# Side-chain swaps in a minibinder against a PqqD family protein

The site considered here, on a PqqD family protein from Bacillaceae, posed a problem of mixed chemistry. Its strands presented aliphatic side chains and a tyrosine alongside acidic and basic groups, so a binder had to cover a water-repelling surface while accommodating charges of both signs.

Target sequence: MNVKYVQRDQCEATQLEDEWVILDTHLYTITKLNEVGGFCWSLLTQPRSLDMLVQAVTDKYNAKSSIETVQQDVENFLSDLISYGLLEHAS

Starting minibinder, 69 residues: MKKEEIEKLAKELKKYGFEYYEFNEDPDGEIVFKAKKINGEEQNIDIKAKSLEELIIFLKIIIEFLKKQ

Structure prediction before any mutation:
Amino acid sequence: MNVKYVQRDQCEATQLEDEWVILDTHLYTITKLNEVGGFCWSLLTQPRSLDMLVQAVTDKYNAKSSIETVQQDVENFLSDLISYGLLEHAS
Amino acid sequence: MKKEEIEKLAKELKKYGFEYYEFNEDPDGEIVFKAKKINGEEQNIDIKAKSLEELIIFLKIIIEFLKKQ
Repeated sequence: MNVKYVQRDQCEATQLEDEWVILDTHLYTITKLNEVGGFCWSLLTQPRSLDMLVQAVTDKYNAKSSIETVQQDVENFLSDLISYGLLEHAS
Repeated sequence: MKKEEIEKLAKELKKYGFEYYEFNEDPDGEIVFKAKKINGEEQNIDIKAKSLEELIIFLKIIIEFLKKQ
């Protein structure tokens, strides 16, 4: 099954140079993302799979890291944001 | 000077019905800021920041959101 992820409705994002700050507008909590995390976040305005995000990160950053490292980092990012309630699975 | 800016932002939050009740450093060294809705108990602002400057940024983000509502 190809699982996709998307931003939850009740979040507002602000970009600060190369960092992103996500406000949960229901809980009034703040999550800070680094540049790569913010890039992934910006793509998640639409449903995206892990593979789509890994490809996008690799393409944008001319990944000198291995694809396995990028995949693990994106997996950790998605898992963390799901646990924070900032992302949801798309059907 | 940074604390003075935070007090200014706290006054701004009062215009939107929030009054802070916690502004301190937790055991991990992070700055904690919590505010409660004056006429209610359901809506709270609850943020942690690594510095006073970061807290200022976060409070401005929340205030800008409140202005849009």

All structures and binding effects described here were computed, and experiments would be needed to confirm them. The starting binder met the target through its second helix and its first and third strands. A script made each variant from the best design so far, against which it was then compared. Residues belong to the binder unless marked as the target's.

1. F58K/I62R changed the second helix, where F58 lay against target V21 and I30, and I62 grazed target L23. The variant scored far below the starting design and could not be placed reliably on the target. Charged groups facing a nonpolar surface probably carried a heavy cost in lost hydration.

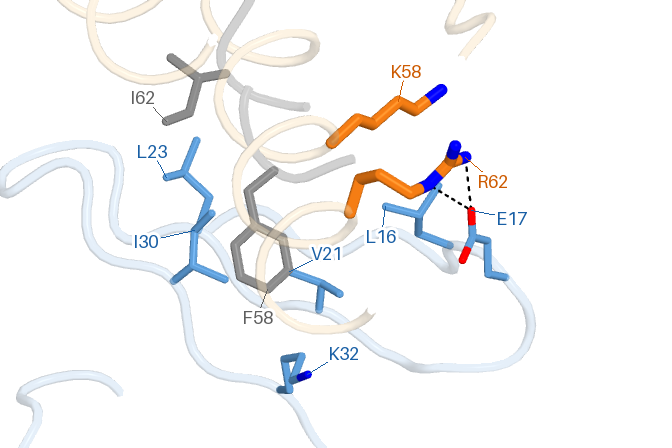
F58K/I62R near target V21, L23 and I30, with old side chains in gray, new ones in orange and target residues in blue. The close-ups each come from a single predicted structure, whose polar contacts are dashed; the description keeps to bonds found in a majority of the models.

2. In E54Y/I61L/F65T, the original E54 formed a salt bridge with target K32, I61 touched target V21 and L23, and F65 covered target E12, L23, T25 and Y28. The swaps were predicted to weaken binding. No dependable complex emerged, and the loss of either the charge pair or the broad ring at position 65 may have contributed.

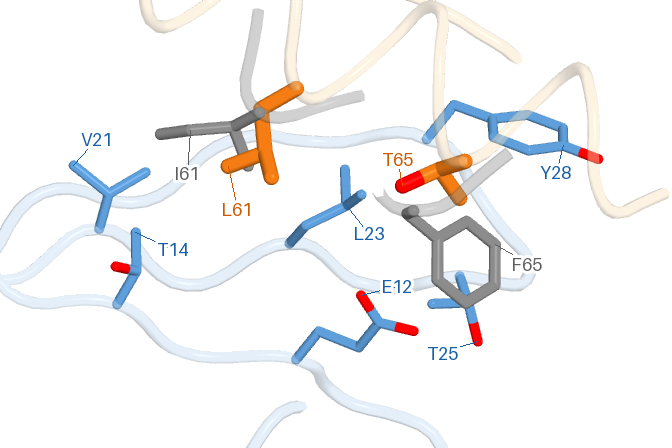
F65T and I61L with target E12, V21, L23, T25 and Y28.

3. I57M/I62E replaced two helical isoleucines that lightly touched target L16 and L23, respectively. This variant ranked far lower, with no clear binding mode. Position 62 had again received a charge, now negative, suggesting that its surroundings suited neither sign, although I57M could have shared the blame.

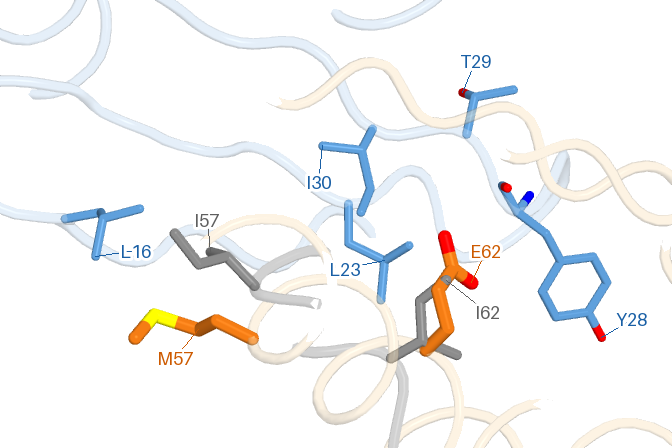
I62E and I57M beside target L16, L23, Y28 and I30.

4. F18I/I62N altered F18, a first-strand residue resting on target Y28, and I62, at the edge of target L23. The result was expected to be a much weaker binder, and its position on the target was uncertain. Even a neutral polar group may have been unwelcome at 62, though removing the F18 ring offered another explanation.

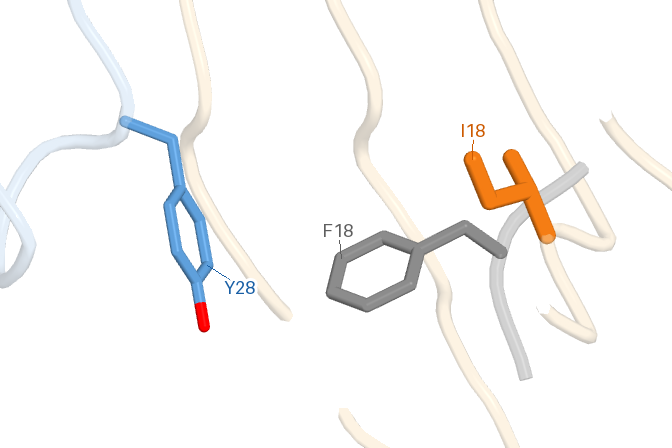
F18I near target Y28, with the variant superimposed on the earlier design's pose.

5. F18N/I57F/I61T exchanged F18 at target Y28, I57 near target L16, and I61 at target V21 and L23. It scored below the starting design and gave no trustworthy arrangement. The smaller, polar asparagine and threonine plausibly covered these nonpolar surfaces less well.

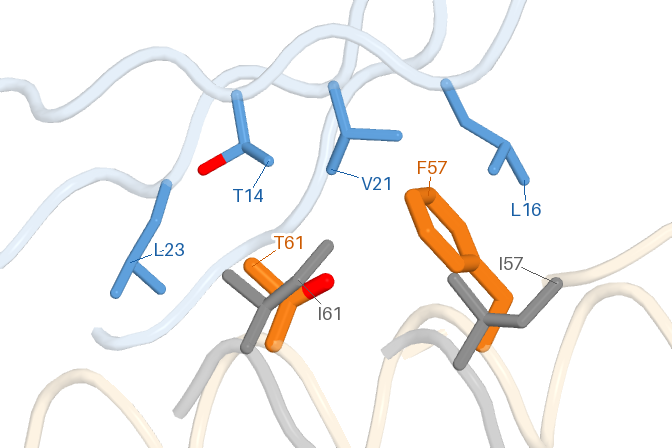
I57F and I61T with target T14, L16, V21 and L23.

6. P27E/Q43A involved two loop residues, neither in persistent contact with the target. The variant ranked higher and replaced the starting design as the best so far. A43 now lay against target Y28, as did I62, while F18 left that ring and F58 reached target K32. E27 made no lasting contact. Shortening residue 43 may have let its loop settle closer, but the swaps were not tested separately.

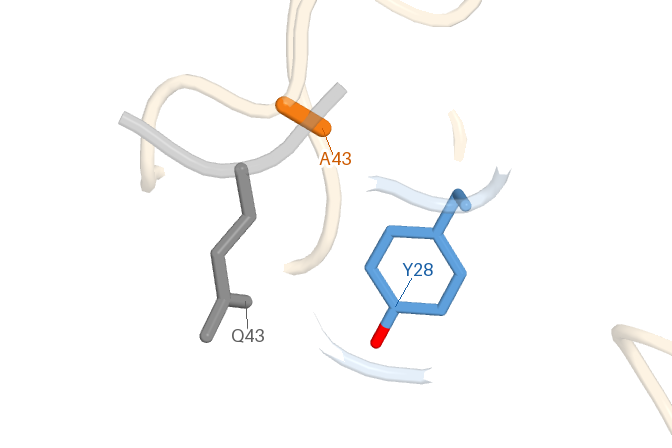
Q43A and target Y28.

7. K48R/L66F changed K48, a third-strand residue without a steady partner, and L66, which touched target Y28. The pair was predicted to weaken binding and was not kept. Phenylalanine may have crowded the tyrosine, but without a reliable complex this remained conjecture.

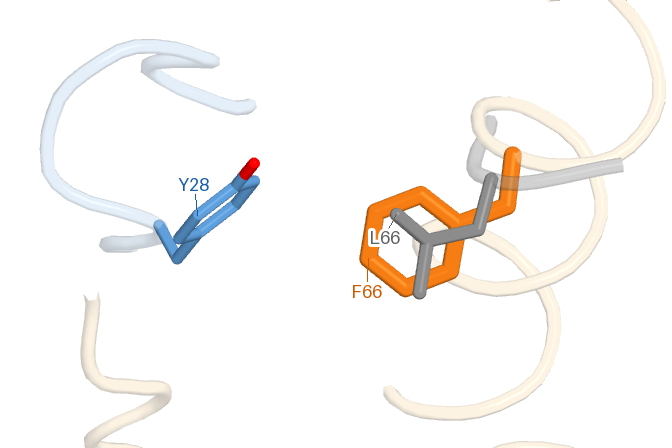
L66F beside target Y28.

8. Of the residues replaced in K2P/L59I/F65Y, only F65 consistently met the target, at E12, L23, T25 and Y28. This variant scored above the best design so far and was carried forward. Y65 retained the same partners, while P2 and I59 acquired none. The contacts therefore did not explain the gain, which might have arisen within the binder's own fold.

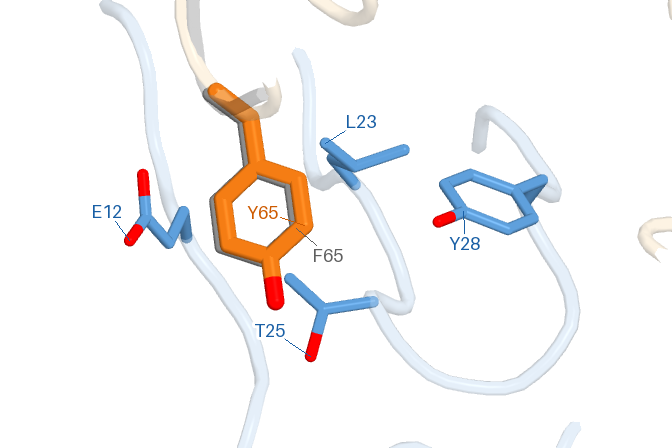
F65Y with target E12, L23, T25 and Y28.

9. E19V/N44D replaced E19, a first-strand residue with no regular target contact, and N44, a loop residue that brushed target L27. The variant was expected to be a stronger binder, and both swaps were retained. V19 stayed out of the interface and D44 only skimmed target L27 and Y28, but their neighbours rearranged. F18 and E42 engaged target Y28 in place of I38, A43 and I62, and A43 moved to target L27. Any benefit thus seemed indirect.

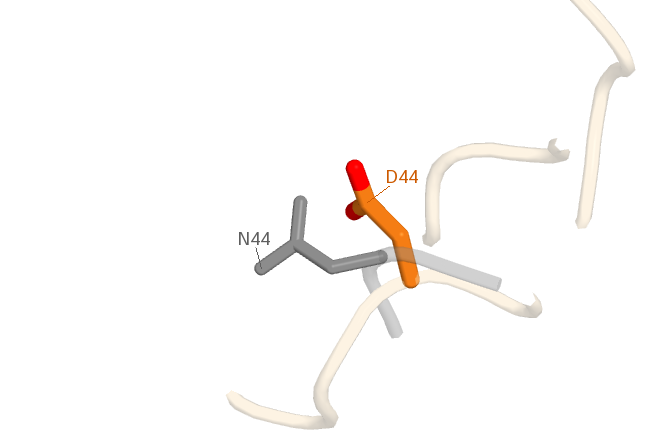
N44D, with no target residue near enough to be drawn.

10. Before K50E/I62M/K68R, loop residue K50 lacked a stable partner, I62 lightly touched target L23 and Y28, and K68 formed a salt bridge with target E12. These swaps were predicted to strengthen binding and were adopted. E50 formed a salt bridge with target K32, M62 settled against target L23 and Y28, and R68 preserved the bridge to target E12. Meanwhile, Y65 and L66 drew back from target Y28, and I47 from target T29. Both the new charge pair and methionine's longer, flexible nonpolar chain could have helped.

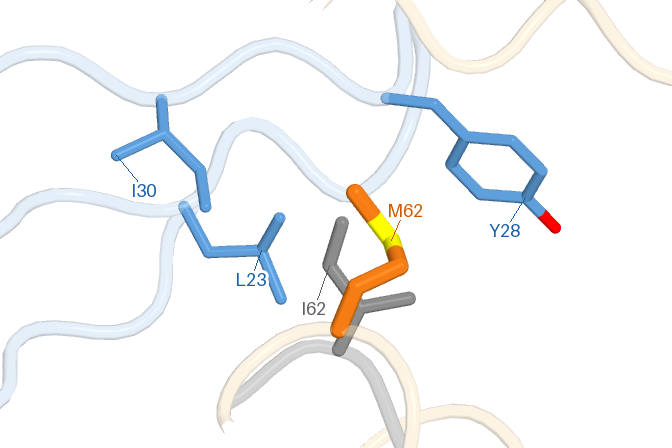
I62M near target L23, Y28 and I30.

11. A43N/E54Y/Y65L changed A43 at target L27, E54 at target K32, and Y65 at target E12, L23 and T25. It ranked lower and was set aside. New hydrogen bonds nevertheless appeared, from N43 to the backbone of target H26, Y54 to target E19, and Q69 to target Y28. These apparently failed to offset losses elsewhere: Y54 touched target K32 without a salt bridge, and L65 gave up target E12 for target Y28.

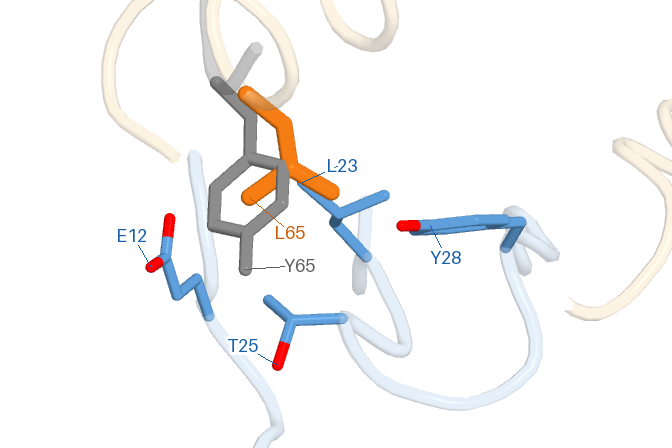
Y65L with target E12, L23, T25 and Y28.

12. I47V/L66A shortened I47, which rested on target I30, and L66, by then only glancing off target Y28. The variant scored far below the best design so far, and no convincing complex was obtained. The smaller side chains may have left gaps at the interface or inside the binder.

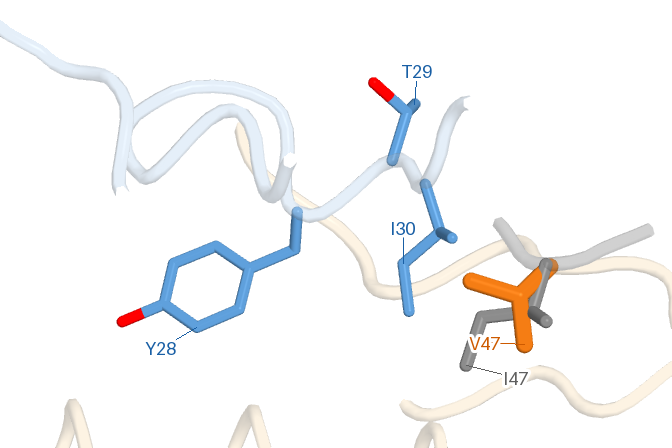
I47V beside target Y28, T29 and I30.

13. E42I/D44S replaced two loop acids, E42 lying against target Y28 and D44 grazing target L27 and Y28. The swaps were predicted to weaken binding greatly. I42 held no steady contact, S44 remained peripheral, and A43 shifted from target L27 to Y28. E54 and F58 also lost their packing against target K32, hinting that this loop influenced how the whole binder sat.

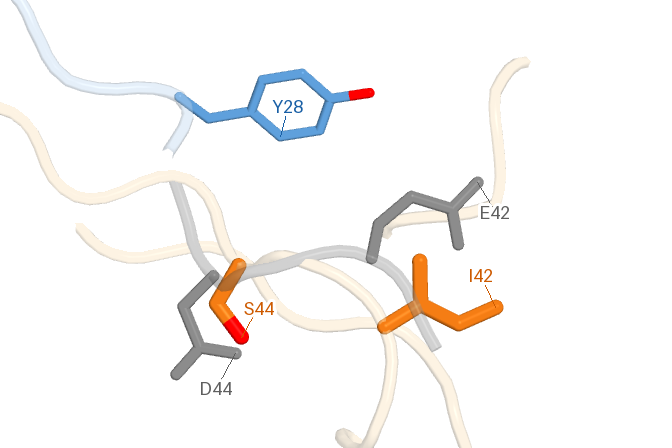
D44S and E42I near target Y28.

14. E54D/M62F altered E54, which both packed and paired with target K32, and M62, which covered target L23 and Y28. It ranked about level with the best design so far, which stayed in place. D54 kept the salt bridge but lost the packing, F62 added target I30, and A43 and Y65 reached target Y28. Preserving an acid and a large nonpolar group probably sufficed, although opposing effects could have cancelled.

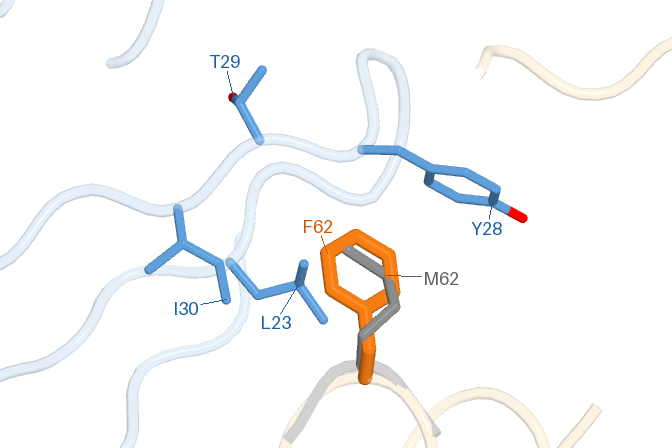
M62F with target L23, Y28, T29 and I30.

15. In E42D/A43M/D46Y, the original E42 touched target Y28, A43 touched target L27, and D46 shared a backbone hydrogen bond with target Y28. The variant was expected to be a weaker binder and was dropped. Y46 kept that bond, which needs no particular side chain, and also met target T29. M43 turned to target Y28, while D42 lost contact. The shorter acid or the added bulk at 43 may have disturbed the loop's fit.

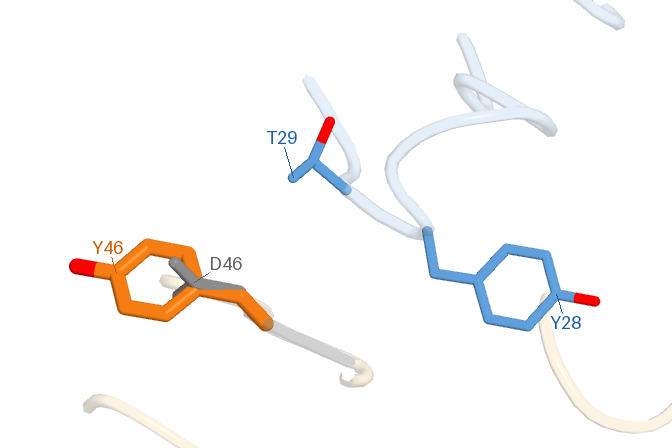
D46Y beside target Y28 and T29.

16. E27P/G40P/M62V changed two loop residues without lasting target contacts, together with M62 at target L23 and Y28. It scored below the best design so far. V62 scarcely reached those partners and E42 left target Y28, although I61 gained target L23, and Y65 and L66 gained target Y28. Valine was perhaps too short, and the prolines may also have strained their loops.

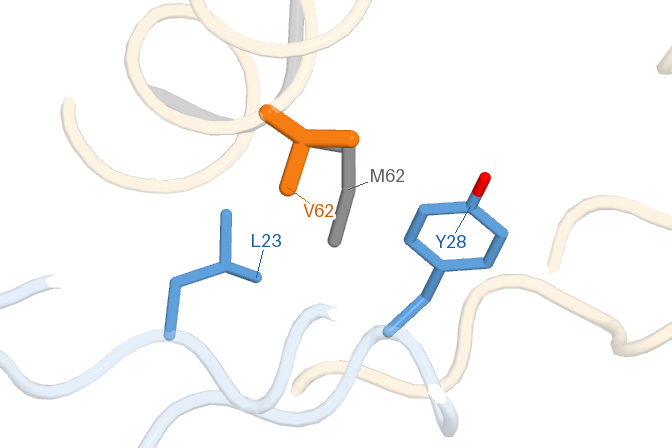
M62V near target L23 and Y28.

Variant 10 was the best overall. It carried K2P/E19V/P27E/Q43A/N44D/K50E/L59I/I62M/F65Y/K68R, ranked far higher than the starting design, and had a confidently predicted interface.

Final sequence: MPKEEIEKLAKELKKYGFVYYEFNEDEDGEIVFKAKKINGEEADIDIKAESLEELIIFIKIMIEYLKRQ

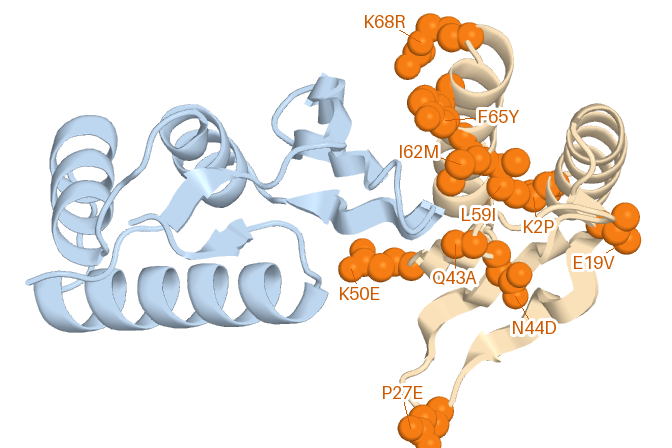
The final complex, with the target in pale blue, the binder in pale orange and side chains that differ from the start as orange spheres.

Taken together, the predictions favored a nonpolar centre flanked by complementary charges, although grouped swaps left each residue's role an inference. I47, F58, I61 and M62 covered target V21, L23 and I30, with methionine or phenylalanine suiting position 62 and an aromatic ring suiting 65, beside target E12, L23 and T25. Acids at 50 and 54 met target K32, and a basic residue at 68 met target E12. Target Y28 was held by F18, E42, I45, M62 and the backbone of residue 46, and the preferred adjoining loop had a small residue at 43 between E42 and D44. The predictions disfavored charged or polar groups at 58, 61 and 62, smaller side chains at 18, 47, 62 and 65, and loss of the acid at 54, even when new hydrogen bonds formed in exchange.